# A nanobody against a CwlJ-like cell wall hydrolase

The surface covered by this nanobody is a patch of helices and loops, rich in acidic side chains and interspersed with hydrophobic ones. It belongs to a spore germination cell wall hydrolase CwlJ-like protein from Sphingomonadaceae. All structures here, and all verdicts on binding, come from computation rather than measurement.

Target sequence: MSAETLKVDSAPAPAQVPAIAVEPVSNAVEAEPVLSSLRALVAAEDIEAPLSAEEECLAGAVYFESRNESLEGQHAVADVVINRAESGRFPSSICGVVYQPSQFSFVRGGRMPAINRTSIDWREAVAVARVAMDDDWQSAAPKALFFHATRVSPGWRLKRVATVGNHVFYR

Starting nanobody: EVQLVESGGGLVQAGESLRLSCAASGSVSSISRMGWYRQPPGKQREGVAAISRRGFESYAESVKGRFAISKANAKNTVYLQMNSLRPEDTAVYYCKVKQGVVSYWGQGTQVTVSS

The predicted pose of the binder on its target:
Amino acid sequence: MSAETLKVDSAPAPAQVPAIAVEPVSNAVEAEPVLSSLRALVAAEDIEAPLSAEEECLAGAVYFESRNESLEGQHAVADVVINRAESGRFPSSICGVVYQPSQFSFVRGGRMPAINRTSIDWREAVAVARVAMDDDWQSAAPKALFFHATRVSPGWRLKRVATVGNHVFYR
Amino acid sequence: EVQLVESGGGLVQAGESLRLSCAASGSVSSISRMGWYRQPPGKQREGVAAISRRGFESYAESVKGRFAISKANAKNTVYLQMNSLRPEDTAVYYCKVKQGVVSYWGQGTQVTVSS
Repeated sequence: MSAETLKVDSAPAPAQVPAIAVEPVSNAVEAEPVLSSLRALVAAEDIEAPLSAEEECLAGAVYFESRNESLEGQHAVADVVINRAESGRFPSSICGVVYQPSQFSFVRGGRMPAINRTSIDWREAVAVARVAMDDDWQSAAPKALFFHATRVSPGWRLKRVATVGNHVFYR
Repeated sequence: EVQLVESGGGLVQAGESLRLSCAASGSVSSISRMGWYRQPPGKQREGVAAISRRGFESYAESVKGRFAISKANAKNTVYLQMNSLRPEDTAVYYCKVKQGVVSYWGQGTQVTVSS
């Protein structure tokens, strides 16, 4: 039990495996798979860059809806929010979509809950949001506009696009 | 490879404006985020502004309302319009562009704002 303390979990060895990020040389053998992986894109994000209001809203949605999901699952959630903003069927800004009444349960009284902004989960959500806003990765649930937890049965009459982790995505 | 050419720095008085530009050349087809960083004298480099491929703009709190980032996609060029300059804006300004997992940096251009 004690060997699995927070310090062990934060050991840099796994994060250092992305020697990937230090090899921009696209030799077909090692650099090509690294350059295209979602993990590599997220790891390369400069989280010290200024965070826009739109980025904060998107990262907030990822954080509260999907922080326990894989990077692919988090990215798919981010992509749904962006797809809505671009669709003409929802508010036209990311913040407008996130704060749309009755759409995201974490938004209560028109407010986002407090965020632990130093947490790994938040930093990952920010990086994922930026990858999605940069359009650098193809979503696991392309063009999806809706999702729900796999344990929920909402009875929607929508076209199923994908199941990613604990979410089912629809168009 | 991506090469970056920055221009537009200089010496100005407080309250004046400058416009920085950064033109990217080389393998530019997959450039996504473009932005500006600055390093004030004796301090660490800090982010100033960025613009994503989809056009989302971000700004440091200290420059909001005074600086505006923009890009010309056909020229692979990003601009920073700096208005109402203050002595604390004095820094070397660096262009940065993202291409996949790699970022490229410009050489830096000096901006000096005298009081």

Numbering is sequential along each chain, not by an antibody scheme. Each variant is compared with the parent sequence, the best design so far.

## R54N and S58Y

The first variant changes R to N at position 54 and S to Y at position 58, both in CDR2. R54 pairs with target E86 and D135 and lies against I82 and M133; S58 hydrogen-bonds to the target's P50 backbone. When both are applied, predicted contact should weaken greatly. No reliable pose emerges, perhaps through lost charge or added bulk.

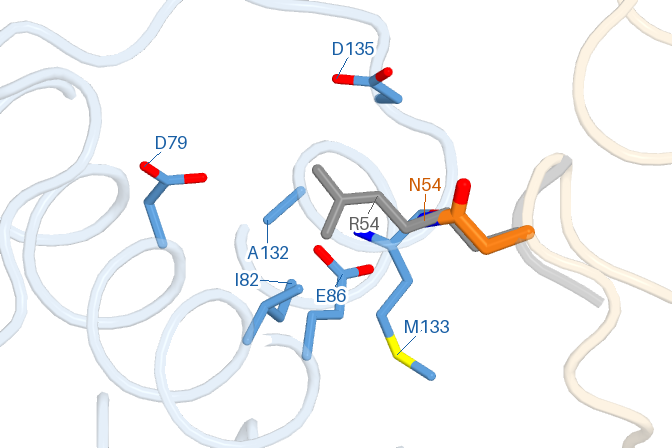
R54N overlaid on the parent pose, old side chain gray and new orange, with target residues including E86 and D135 in blue. Here and below, any dashes link polar atoms that lie close in one sampled model; the text goes by what most predictions agree on, which may be fewer bonds.

## S52T and F56Y

The substitutions are S to T at position 52, which grazes target M133 and D134, and F to Y at position 56, which rests on E54, I94 and M133. Afterward, the predicted affinity is higher, and this variant becomes the parent. Y56 keeps the hydrophobic contacts with I94 and M133, while T52 remains marginal. The pose shifts, and binder R33 trades target E45 for E55. Neither substitution can be credited alone.

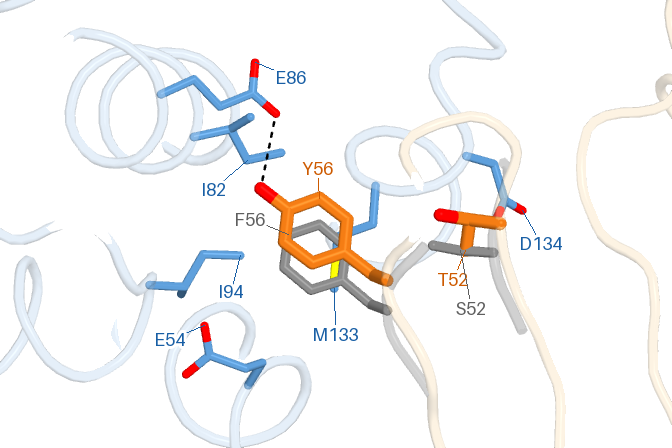
F56Y and S52T near target I94, M133 and D134.

## R33E

R to E at position 33 alters a CDR1 residue that forms salt bridges with target E55 and D134, close to R130. The modelled interaction suffers severely, leaving no dependable pose. A carboxylate here is probably repelled by the acids that held the arginine.

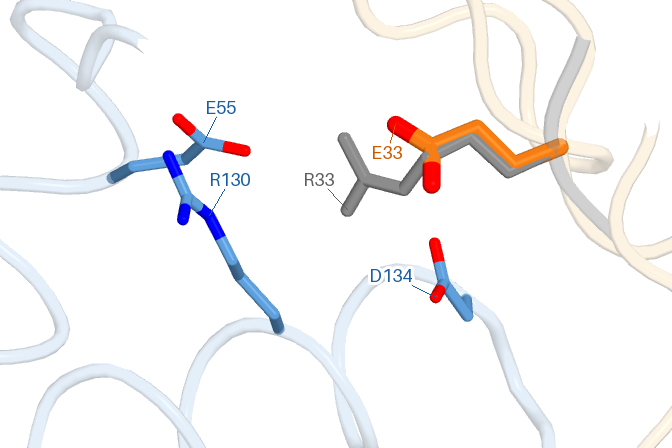
R33E overlaid on the parent pose beside target E55, R130 and D134.

## R33Y and Y56R

R to Y at position 33 replaces the partner of target E55 and D134, and Y to R at position 56 replaces the ring on I94 and M133. Swapping these in is expected to make a much weaker binder. The complex cannot be placed with confidence, plausibly because both a charge pairing and an aromatic contact disappear.

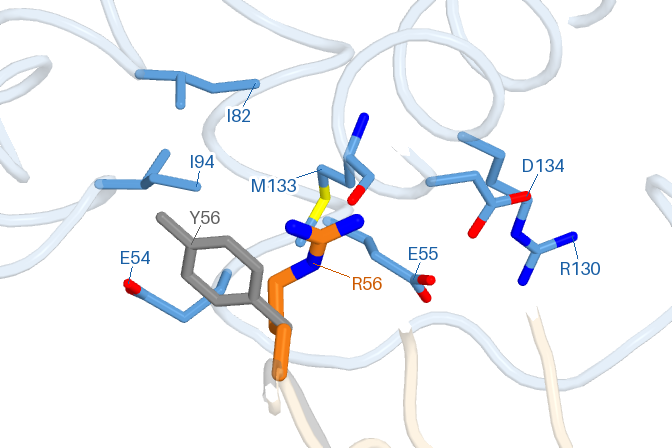
Y56R overlaid on the parent pose near target I94 and M133.

## K96H

K to H at position 96 changes a CDR3 residue that now only brushes target D46. In this variant, predicted recognition is improved, and H96 is carried forward. The histidine makes no lasting target contact, so the benefit is presumably indirect. Binder R33 returns from target E55 to E45, and R53 gains a salt bridge to D135.

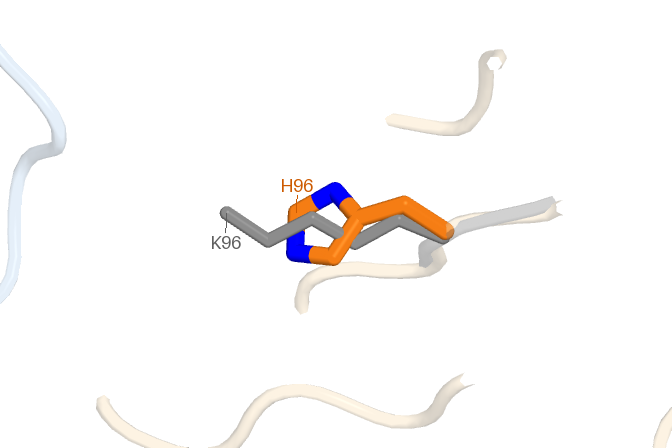
K96H with the old binder overlaid on the new pose, and no target residue near enough to draw.

## T52S and S58N

This variant has T to S at position 52, which skims target M133 and D134, and S to N at position 58, which touches the target's S52. With both applied, modelled contact should weaken. Binder S52 hydrogen-bonds to the M133 backbone and N58 to E55, but the pose moves and R53 loses its salt bridge to D135. New hydrogen bonds need not add up to a gain.

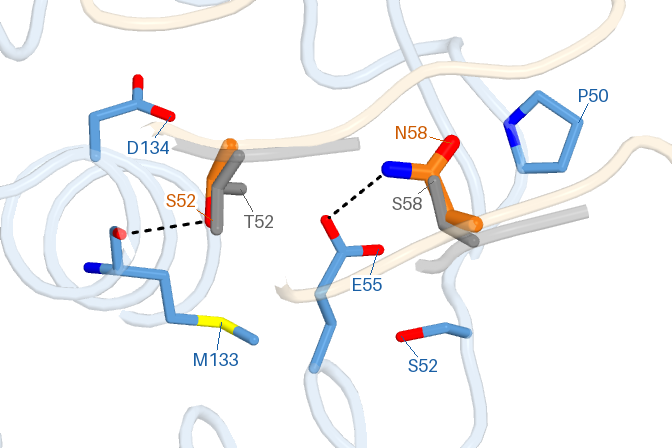
S58N and T52S near target S52, E55 and M133.

## T52L and S103K

T to L at position 52 enlarges a residue at the edge of target M133 and D134; S to K at position 103 changes one without steady contact. After these substitutions, computed affinity is lower. L52 meets target E55 and M133, and K103 bonds to the A44 backbone. The accompanying shift may outweigh these gains, since binder S32 loses its hydrogen bond to D136 and R33 exchanges E45 for E55.

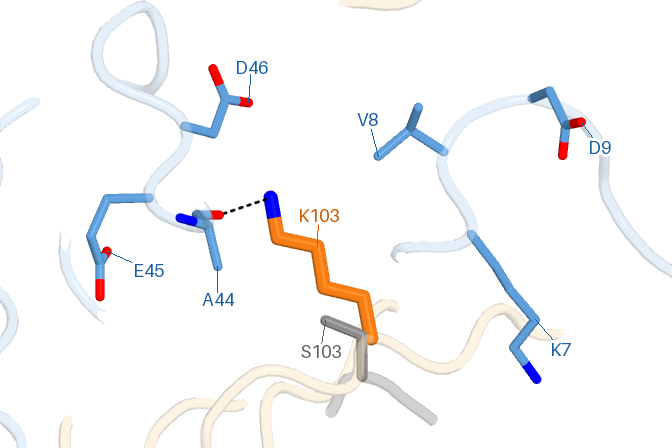
S103K near target A44, E45 and D46.

## S32T and R33S

The substitutions are S to T at position 32, which hydrogen-bonds to target D136, and R to S at position 33, which bridges E45 and D134. The predicted interaction suffers badly, and no credible pose results. Losing the arginine is a likely cause, though the threonine may contribute.

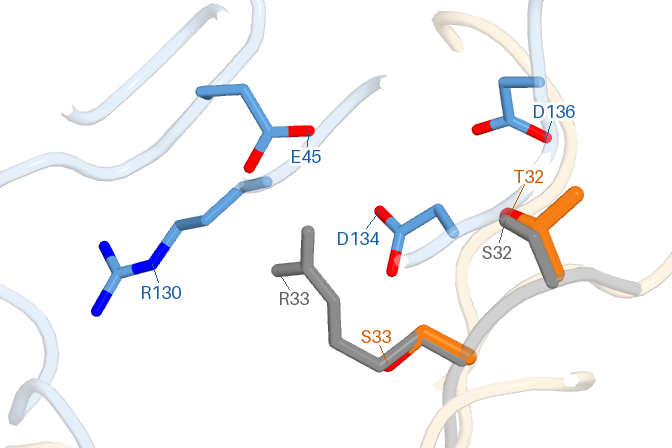
S32T and R33S overlaid on the parent pose near target E45, D134 and D136.

## R33Q and R54L

R to Q at position 33 neutralizes the partner of target E45 and D134, and R to L at position 54 that of E86 and D135. The pair is predicted to leave a far weaker binder. Its placement is uncertain, probably because neither replacement can form a salt bridge.

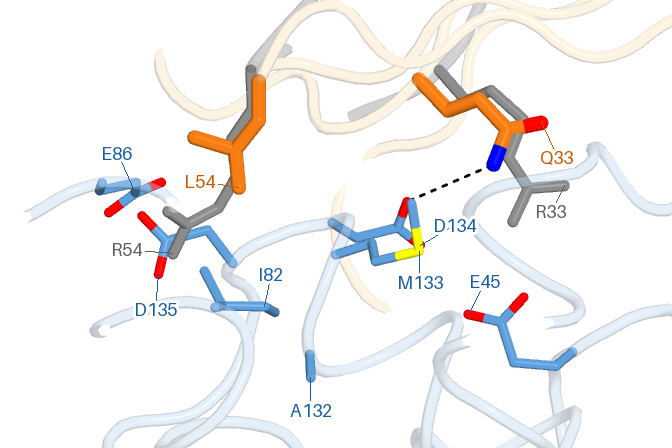
R54L and R33Q near target E45, E86, D134 and D135.

## S58N

S to N at position 58, beside the target's S52, now appears alone. Modelled recognition is poorer than in the parent sequence. N58 hydrogen-bonds to target S52 and E55, yet the pose shifts and binder R53 again loses its salt bridge to D135. The asparagine could therefore account for the earlier decline alongside T52S.

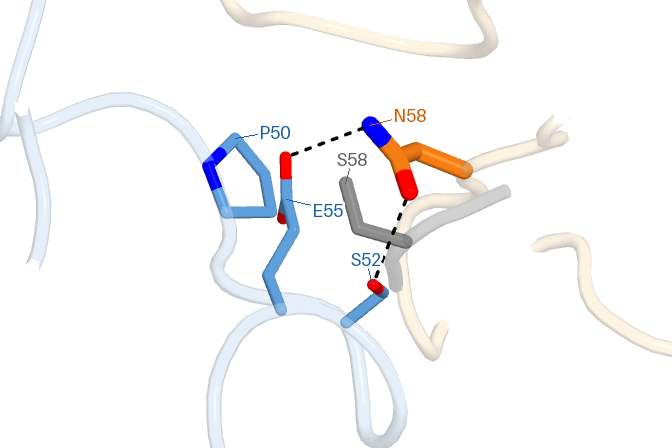
S58N near target P50, S52 and E55.

## T52S and R53G

T to S at position 52 trims a residue in slight contact with target M133 and D134. R to G at position 53 removes a side chain paired with D135 and D136. When both are applied, predicted contact should strengthen, and this variant becomes the parent.

In the shifted pose, binder S52 hydrogen-bonds to the M133 backbone and the G53 backbone to D134. R54 gains a salt bridge to target D79, contact with I82 and a hydrogen bond to the A132 backbone. The smaller residues may together let CDR2 settle closer, repaying the lost charge.

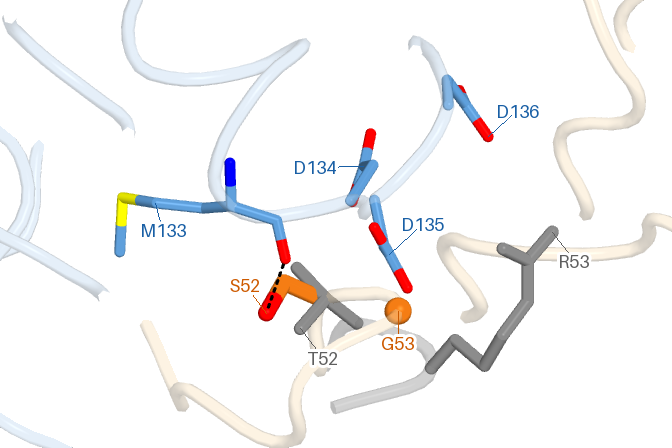
R53G and T52S beside target M133 through D136.

## R33V and S52D

R to V at position 33 replaces the partner of target E45 and D134, while S to D at position 52 replaces the serine bonded to the M133 backbone. The expected affinity is then far lower, with no trustworthy pose. Removing a positive charge and adding a negative one, both beside D134, is probably unfavorable.

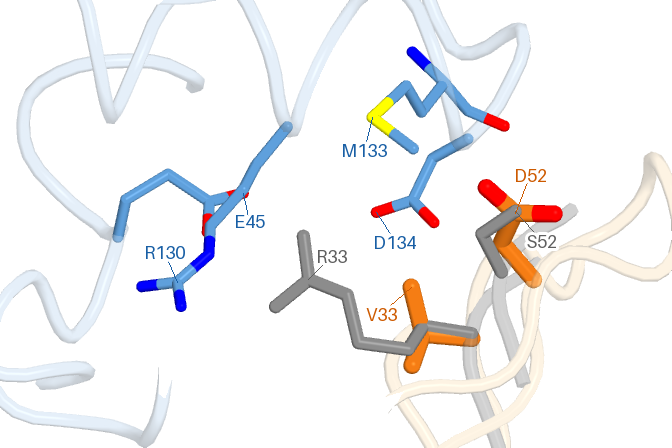
R33V and S52D overlaid on the parent pose near target E45, M133 and D134.

## S58N and V102Y

S to N at position 58, against the target's S52, is joined by V to Y at position 102, which has no steady contact. The computed interaction is essentially unaffected, and the parent is retained. N58 bonds to target E55, binder Y37 loses its bond to D46 as the pose moves, and Y102 stays clear. Gain and loss may cancel.

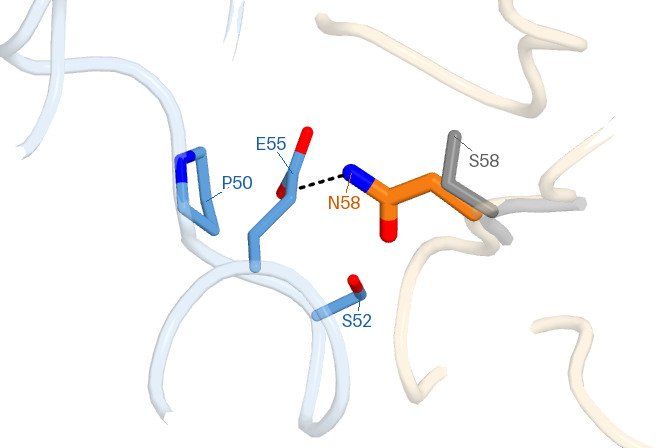
S58N near target P50, S52 and E55.

## R33D and Y56N

R to D at position 33 reverses the charge facing target E45 and D134, and Y to N at position 56 removes the ring on I94 and M133. Swapping these in should leave a much weaker binder in the model. D33 sits near the like-charged D134; N56 bonds to the target's S52 and keeps M133 but loses I94. Repulsion and reduced hydrophobic contact may both matter.

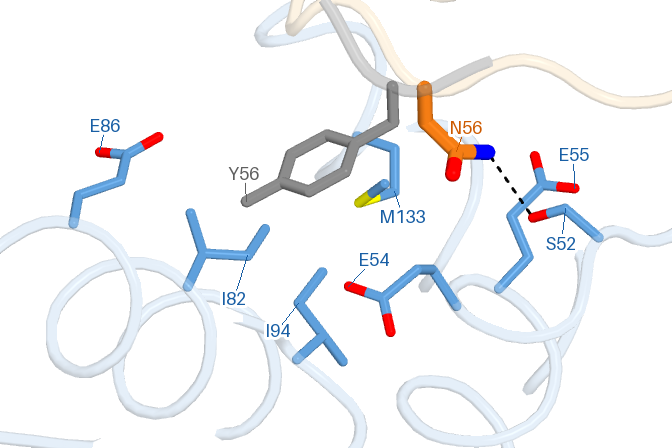
Y56N near target S52, I94 and M133.

## S32G and S58R

The substitutions are S to G at position 32, which touches target D134 and bonds to D136, and S to R at position 58, next to the target's S52. Predicted recognition is poorer than in the parent. G32 gives up the hydrogen bond, and R58 pairs with target E55 but approaches the positive R130. Binder Y37 also loses its bond to D46. These costs seem to exceed the new salt bridge's value.

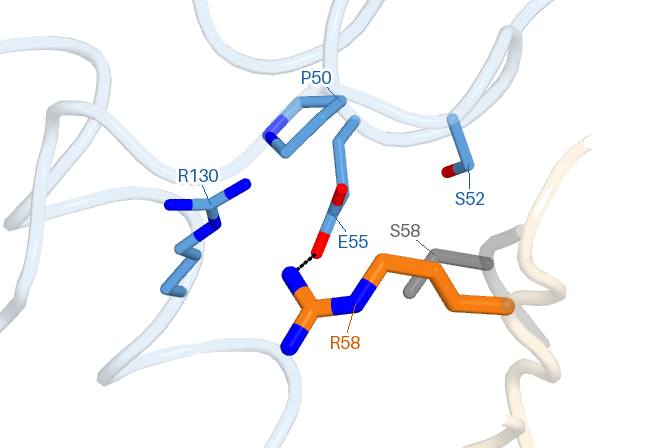
S58R near target E55 and R130.

## M34S and V102E

M to S at position 34 and V to E at position 102 change residues without steady target contact. When they are applied, modelled binding should weaken. Neither newcomer engages the target, but binder S52 and G53 lose contacts with D134. The cause is unclear; M34 usually points into a nanobody's core and may support the loops.

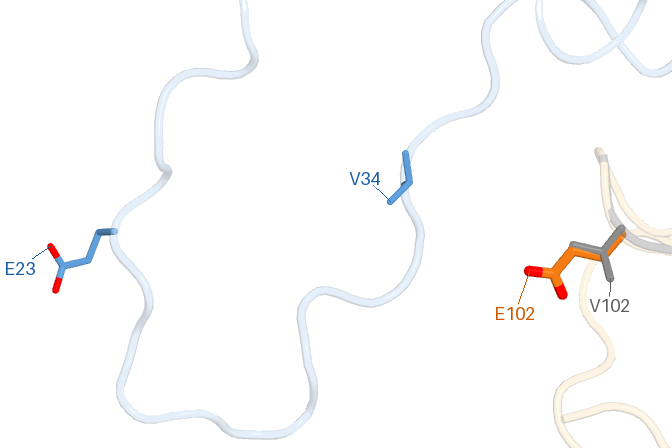
V102E near target E23 and V34.

## What the target wants

The best design is the T52S and R53G variant, which differs from the start by R53G, F56Y and K96H. Its predicted binding is far better than the start's, with a confidently modelled interface.

Final nanobody: EVQLVESGGGLVQAGESLRLSCAASGSVSSISRMGWYRQPPGKQREGVAAISGRGYESYAESVKGRFAISKANAKNTVYLQMNSLRPEDTAVYYCHVKQGVVSYWGQGTQVTVSS

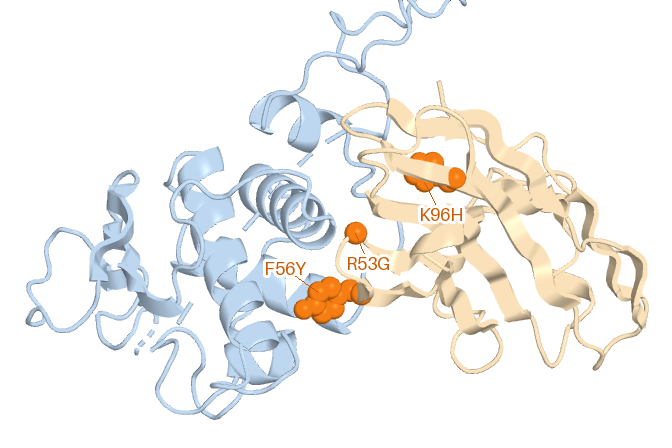
The final complex, target pale blue and binder pale orange, with side chains that differ from the start as orange spheres.

The predictions favor positive side chains placed against the target's acids: binder R33 at E45 and D134, and R54 at D79, E86 and D135. Every variant lacking either arginine fares far worse, although only R33E isolates the effect. Binder K98, never varied, pairs with E45, D134 and D136.

They also favor a small serine and glycine at binder positions 52 and 53, close to target M133 and D134, and an aromatic ring at 56 over I94 and M133. Binder S32 and Y37 supply hydrogen bonds to D136 and D46, V101 covers target A40, L41 and A44, and histidine is preferred to lysine at 96.

The predictions argue against acidic residues facing D134, and no variant with a larger residue at binder position 58 improves on serine. Extra positive charge is not automatically helpful, even on this acidic surface.